# Side-chain requirements of a minibinder against an HMA domain

A binding site that mixes hydrophobic and acidic groups poses a chemical problem: a partner must cover the nonpolar surface without cutting nearby charges and backbone groups off from water, unless it can pair them itself. The target here, an HMA domain-containing protein from Actinomycetota, presents such a site. A helix and a neighbouring strand display threonine, alanine and leucine side chains, with glutamates close by.

Target sequence, which may be one domain of the protein: MSTTTYQVQGMTCGHCVGSVSREVGRLEGVTRVEIELVPDGVSTVTVTSAAPLETTQVALAVAEVGYELTGALS

Starting design, an 88-residue minibinder: WSPRSRRLRRKVDEAKRYIDEYVKGVLSGRNPSEELFEKALRLADEAERAIEKEDENGAFEEDFETLMKLKSLLFRERMRLLERLAAQ

All structures and outcomes here are a computational model's reading of the interface, and none is a laboratory measurement. In each round a script makes a mutation in the template, the best design so far, and the variant replaces the template only if it ranks higher.

## 1. I19->E

With I19->E in helix 1 of the binder, predicted affinity falls sharply. In the template, the isoleucine only grazes target T56. The variant cannot be placed reliably on the target, so its contacts are unknown. So light a contact hardly explains the loss; a charge here may instead disturb the binder's own packing. The starting design remains the template.

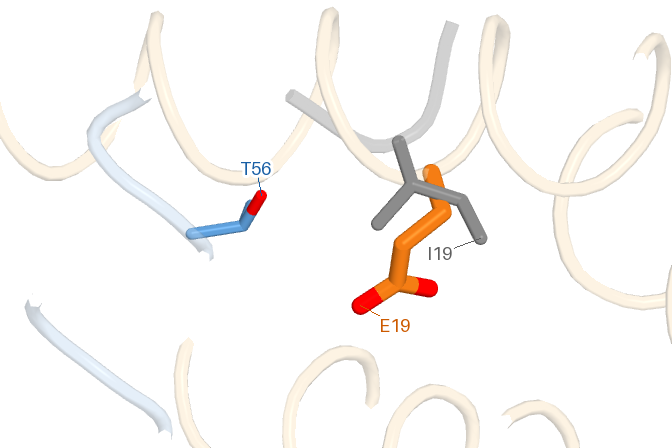
Close-up of I19->E with target T56, showing the old side chain in gray, the new one in orange and the target residue in blue. In every panel, a dashed line is a polar contact in that particular model; a bond that most other predictions lack is treated as absent in the text.

## 2. L73->I

The variant carrying L73->I, in helix 3, is predicted to bind far worse. Binder L73 rests against T56 and A59 on the target helix, whereas the isoleucine variant has no dependable binding mode. The side chains are isomers, which points to shape as the cause: isoleucine branches next to the backbone and may fit this surface poorly. Leucine is kept.

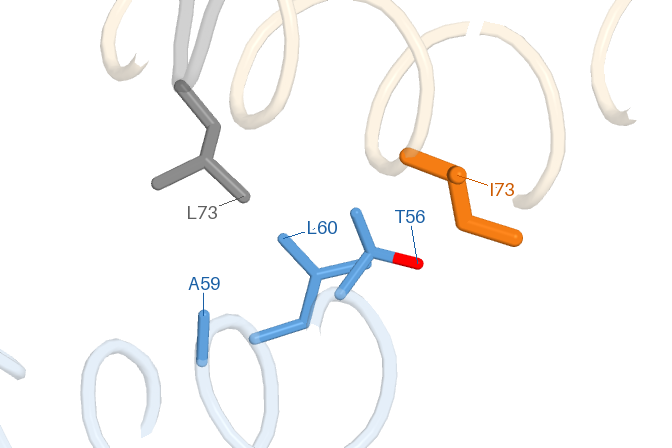
L73->I, laid onto the template's pose, with target T56, A59 and L60.

## 3. L27->P

L27->P makes the modelled interaction much weaker. Binder L27, in helix 1, lies against L69, T70 and G71 of the target strand, and its backbone hydrogen-bonds to the backbone of target A72. No convincing complex emerges with proline. It lacks both leucine's reach and an amide hydrogen, so it probably sacrifices packing and distorts the helix. The mutation is discarded.

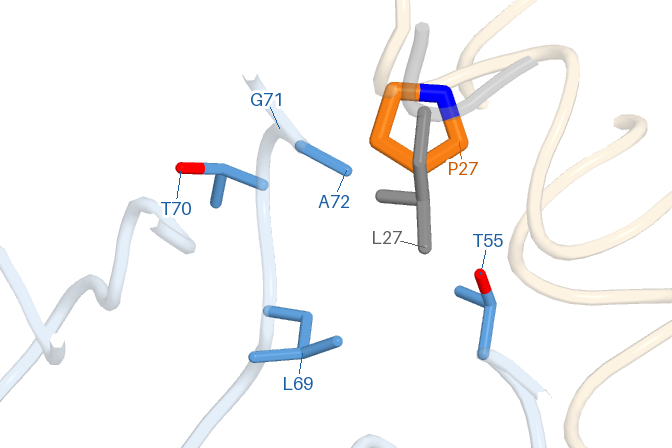
L27->P, superposed on the template's pose, with target T55 and L69 through A72.

## 4. K69->Y

K69->Y, in helix 3, ranks far lower than the template. Binder K69 forms a salt bridge with target E64, and with tyrosine the binder's position becomes uncertain. Losing the charge pair is a plausible cause, although a rigid ring may also be harder to accommodate than a flexible lysine chain. The template is unchanged.

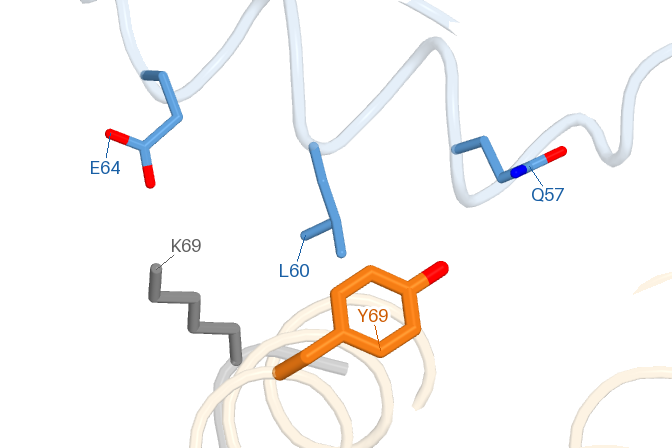
K69->Y, laid onto the template's pose, with target Q57, L60 and E64.

## 5. R80->L

Predicted affinity decreases steeply with R80->L. This helix 3 arginine forms a salt bridge with target E68, hydrogen-bonds to the backbone of target L69 and leans on target T70. The variant yields no trustworthy docked arrangement. Leucine can supply neither polar interaction, which suggests that hydrophobic contact alone is insufficient here. Arginine stays.

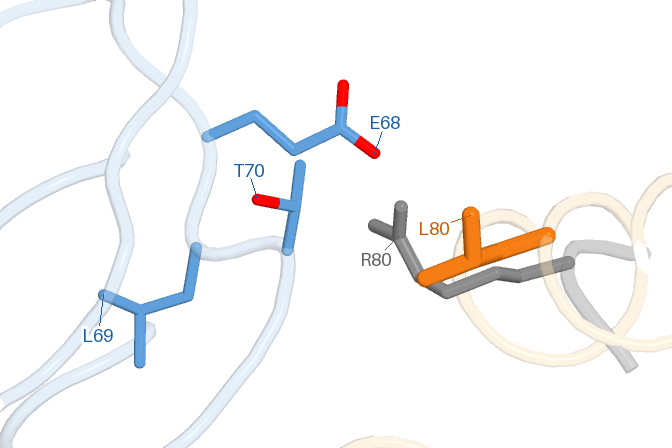
R80->L beside target E68, L69 and T70.

## 6. L27->E

The L27->E variant is predicted to bind much worse. Leucine's fit along target L69 to G71 gives way to an ill-defined complex. Glutamate would have to shed water to occupy the same place, and this stretch of strand offers no positive charge in return, a likely reason for the loss. The template is retained.

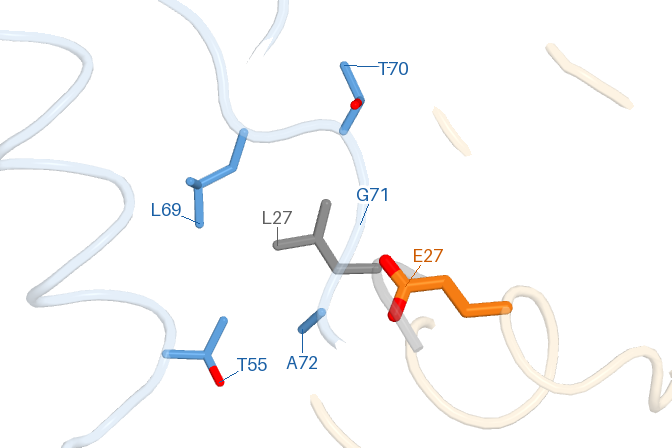
L27->E, overlaid on the template's pose, with target T55 and L69 through A72.

## 7. L27->F

With L27->F, the modelled interaction gets far weaker. The template's leucine sits close to the target strand, but the model cannot settle on a placement for the variant. Hydrophobicity is apparently not enough: a broad, flat ring may hold the chains too far apart for the backbone hydrogen bond to target A72. The mutation is not carried forward.

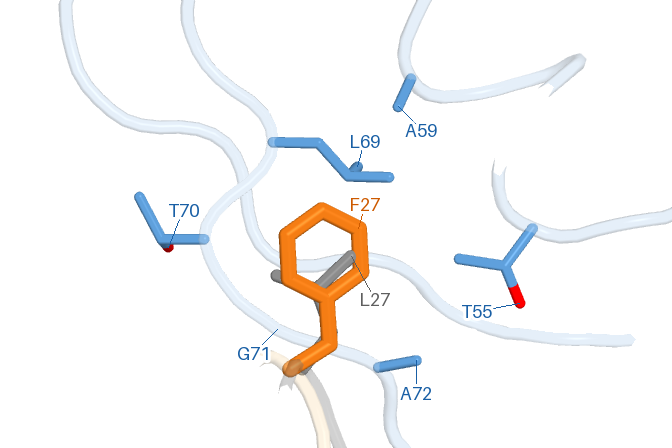
L27->F with target T55, A59 and L69 through A72.

## 8. L27->D

L27->D ranks much lower than the template. No reliable interface replaces the leucine's contacts with the target strand. Aspartate branches at the same carbon as leucine but ends in a carboxylate, so a similar outline seems to be of little use without a nonpolar surface. The binder keeps L27.

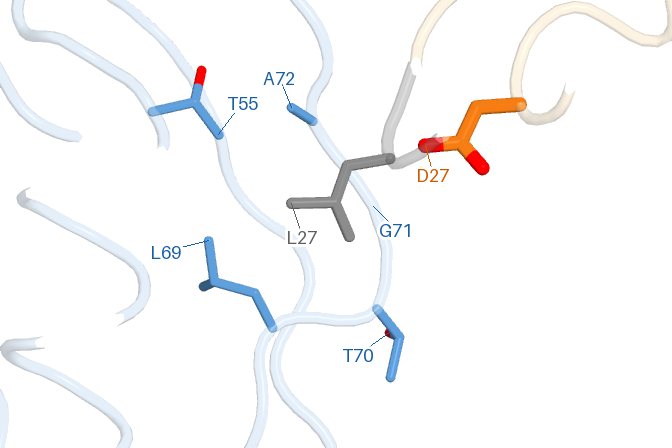
L27->D, laid onto the template's pose, with target T55 and L69 through A72.

## 9. L73->Q

On introducing L73->Q, predicted affinity falls a long way. Binder L73 covers target T56 and A59, while the variant's binding geometry is unresolved. Glutamine suits helices and avoids isoleucine's early branch, so the likelier problem is its polar amide, a poor partner for the methyl groups of threonine and alanine. The template stands.

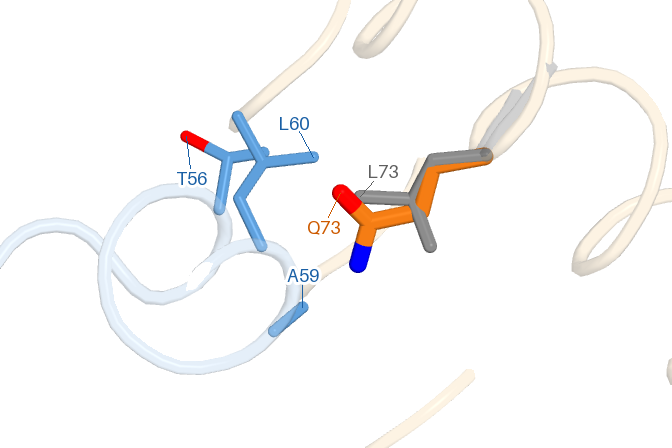
L73->Q, superposed on the template's pose, with target T56, A59 and L60.

## 10. S28->A

The binder with S28->A, in helix 1, is predicted to bind far worse. The serine only brushes target A72, yet removing its hydroxyl leaves the model unsure where the binder sits. The contacts do not account for an effect this large. Serine is retained.

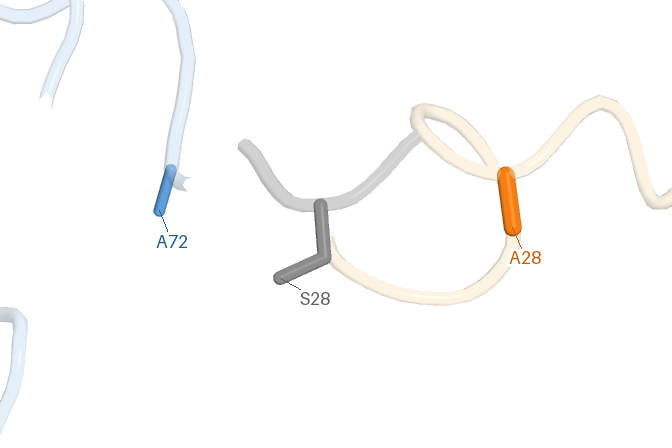
S28->A, overlaid on the template's pose, with target A72.

## 11. M68->K

With M68->K, in helix 3, predicted affinity rises. Neither the methionine nor the lysine makes a persistent contact with the target, so direct interactions offer no explanation. Added positive charge may complement the acidic site from a distance, or lysine may simply suit this spot on the binder better. The variant becomes the template.

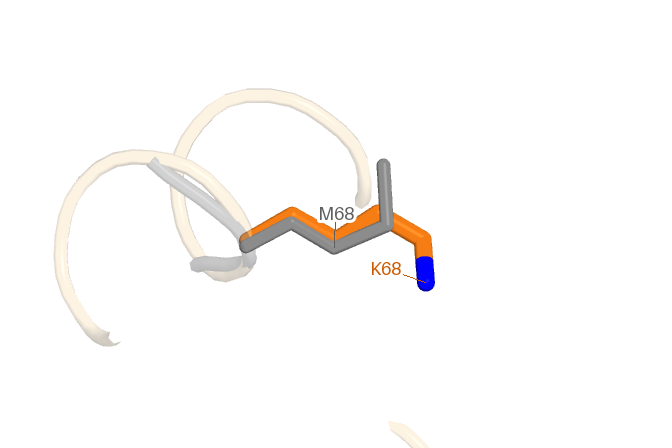
Close-up of M68->K, with no target residue near enough to be drawn.

## 12. L27->K

Adding L27->K to the new template makes the modelled interaction much weaker. Leucine's packing on target L69 to G71 has no well-defined counterpart in the variant. Since lysine fares as poorly as the acidic replacements, the sign of the charge seems to matter less than the loss of a fitted nonpolar group. The template keeps M68->K alone.

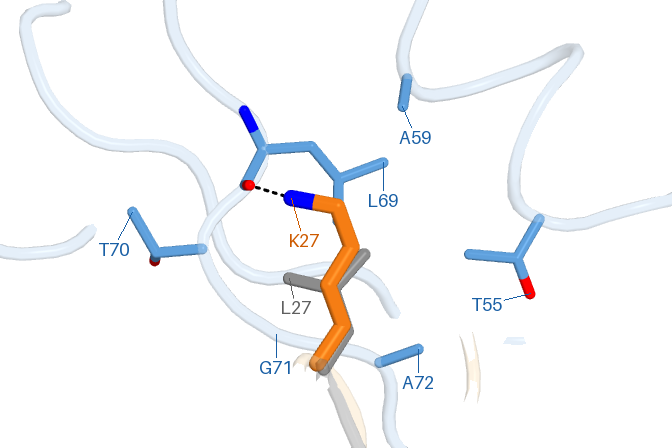
L27->K with target T55, A59 and L69 through A72.

## 13. L73->F

The L73->F variant is predicted to bind better. Where leucine touches target T56 and A59, phenylalanine lies against A59, L60 and A63, farther along the target helix. Elsewhere, binder K69 gains contact with target L60, and binder D20 no longer has its charge close to that of target E54.

The ring probably covers this nonpolar patch more fully, without the early branch of isoleucine or the polarity of glutamine. L73->F joins M68->K in the template.

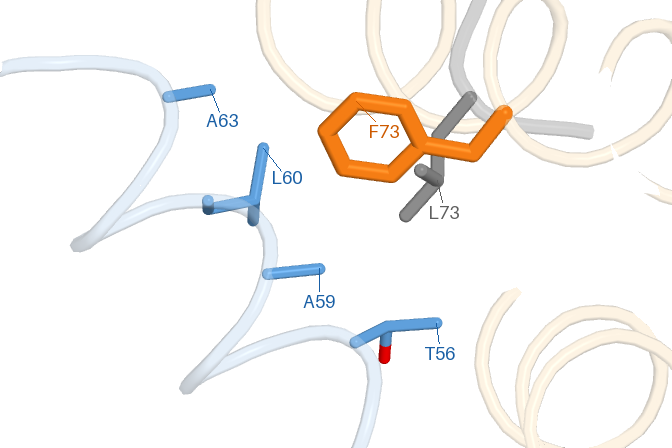
L73->F with target T56, A59, L60 and A63.

## 14. L27->V

L27->V sharply decreases predicted affinity. The leucine's contacts with target L69 to A72 give way to a complex too uncertain to interpret. Valine is nonpolar but shorter and less favorable in a helix, and it may fail to reach the strand. Together with the phenylalanine result, this suggests a narrow tolerance for size and shape. The template is unchanged.

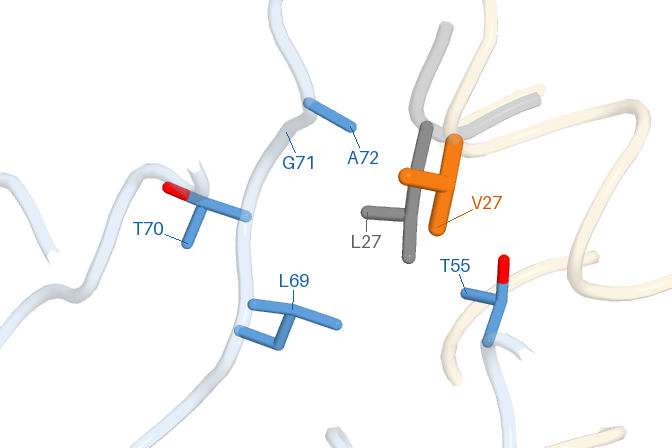
L27->V with target T55 and L69 through A72.

## 15. E77->T

With E77->T, in helix 3, the modelled interaction gets stronger. Binder E77 sits near target E68, a like charge, whereas threonine makes no lasting contact with the target. Relief of repulsion is therefore the likely benefit.

The packing also shifts. Binder V23 moves from target T56 to T55, binder K24 loses touch with target T55, and binder F73 exchanges target L60 for E68. These changes may contribute as well. E77->T is carried forward.

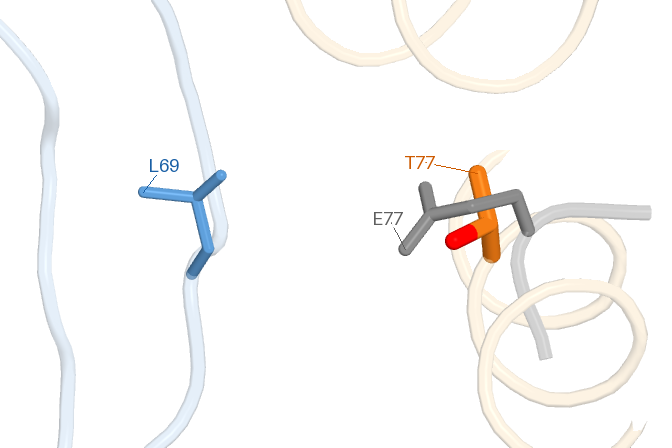
Close-up of E77->T with target L69.

## 16. K16->R

K16->R, in helix 1, leaves predicted affinity about the same. The lysine has no consistent partner on the target, and arginine only skims target T56, Q57 and L60. With the charge conserved, such glancing contacts appear to add little. The template keeps lysine.

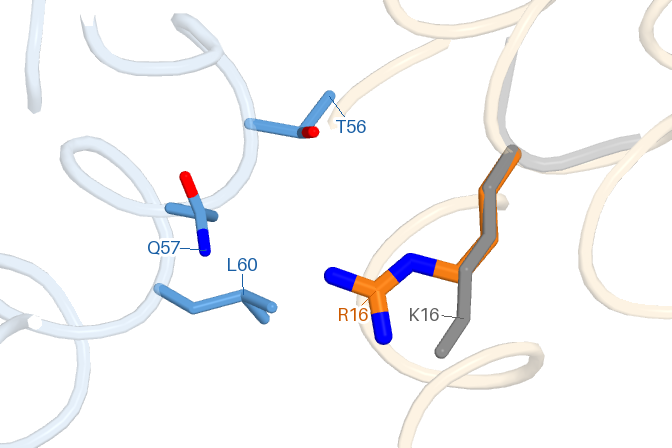
K16->R with target T56, Q57 and L60.

## The resulting design and what the target asks of a binder

The best design is the template from round 15, carrying M68->K + L73->F + E77->T. It ranks far higher than the starting design, and its interface is modelled with confidence.

Final sequence: WSPRSRRLRRKVDEAKRYIDEYVKGVLSGRNPSEELFEKALRLADEAERAIEKEDENGAFEEDFETLKKLKSFLFRTRMRLLERLAAQ

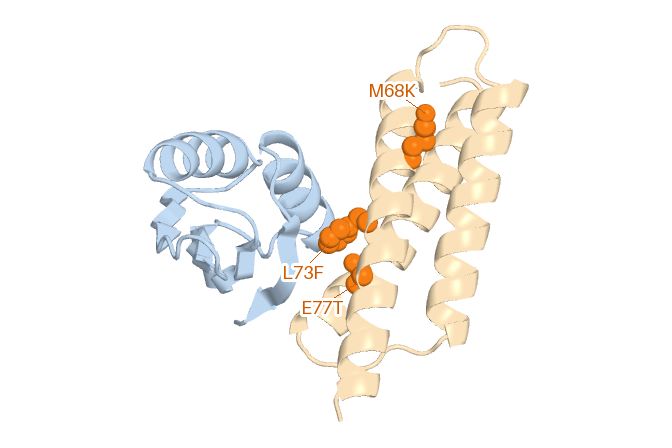
The whole final complex, with the target in pale blue, the binder in pale orange and the side chains that differ from the start as orange spheres.

On helix 1, the predictions favor leucine at binder position 27, fitted against target L69, T70 and G71 with a backbone hydrogen bond to target A72. Proline, valine, phenylalanine and charged residues of either sign all rank far lower. Binder D20 hydrogen-bonds to the backbone of target T55 and T56 and to the T56 side chain, and binder V23 rests on target T55, although neither position is tested by mutation.

On helix 3, they favor nonpolar side chains facing the target helix and positive ones near its glutamates. Binder L70 covers target T56 and L60, and binder F73 lies on target A59 and E68. At position 73, phenylalanine ranks above leucine, and isoleucine and glutamine far below it. Binder R76 and R80 both form salt bridges with target E68, and leucine is a poor substitute for R80; the roles of binder L70 and R76 rest on contacts alone. Lysine is preferred to tyrosine at binder position 69, where it pairs with target E64 in the starting design and lies against target L60 in the final one.

Around these contacts, the predictions favor lysine over methionine at binder position 68, and keeping binder I19 and S28, whose light contacts understate their sensitivity. They argue against an acidic side chain at binder position 77, near target E68, against polar groups at the hydrophobic contacts, and against treating nonpolar side chains of similar size as interchangeable.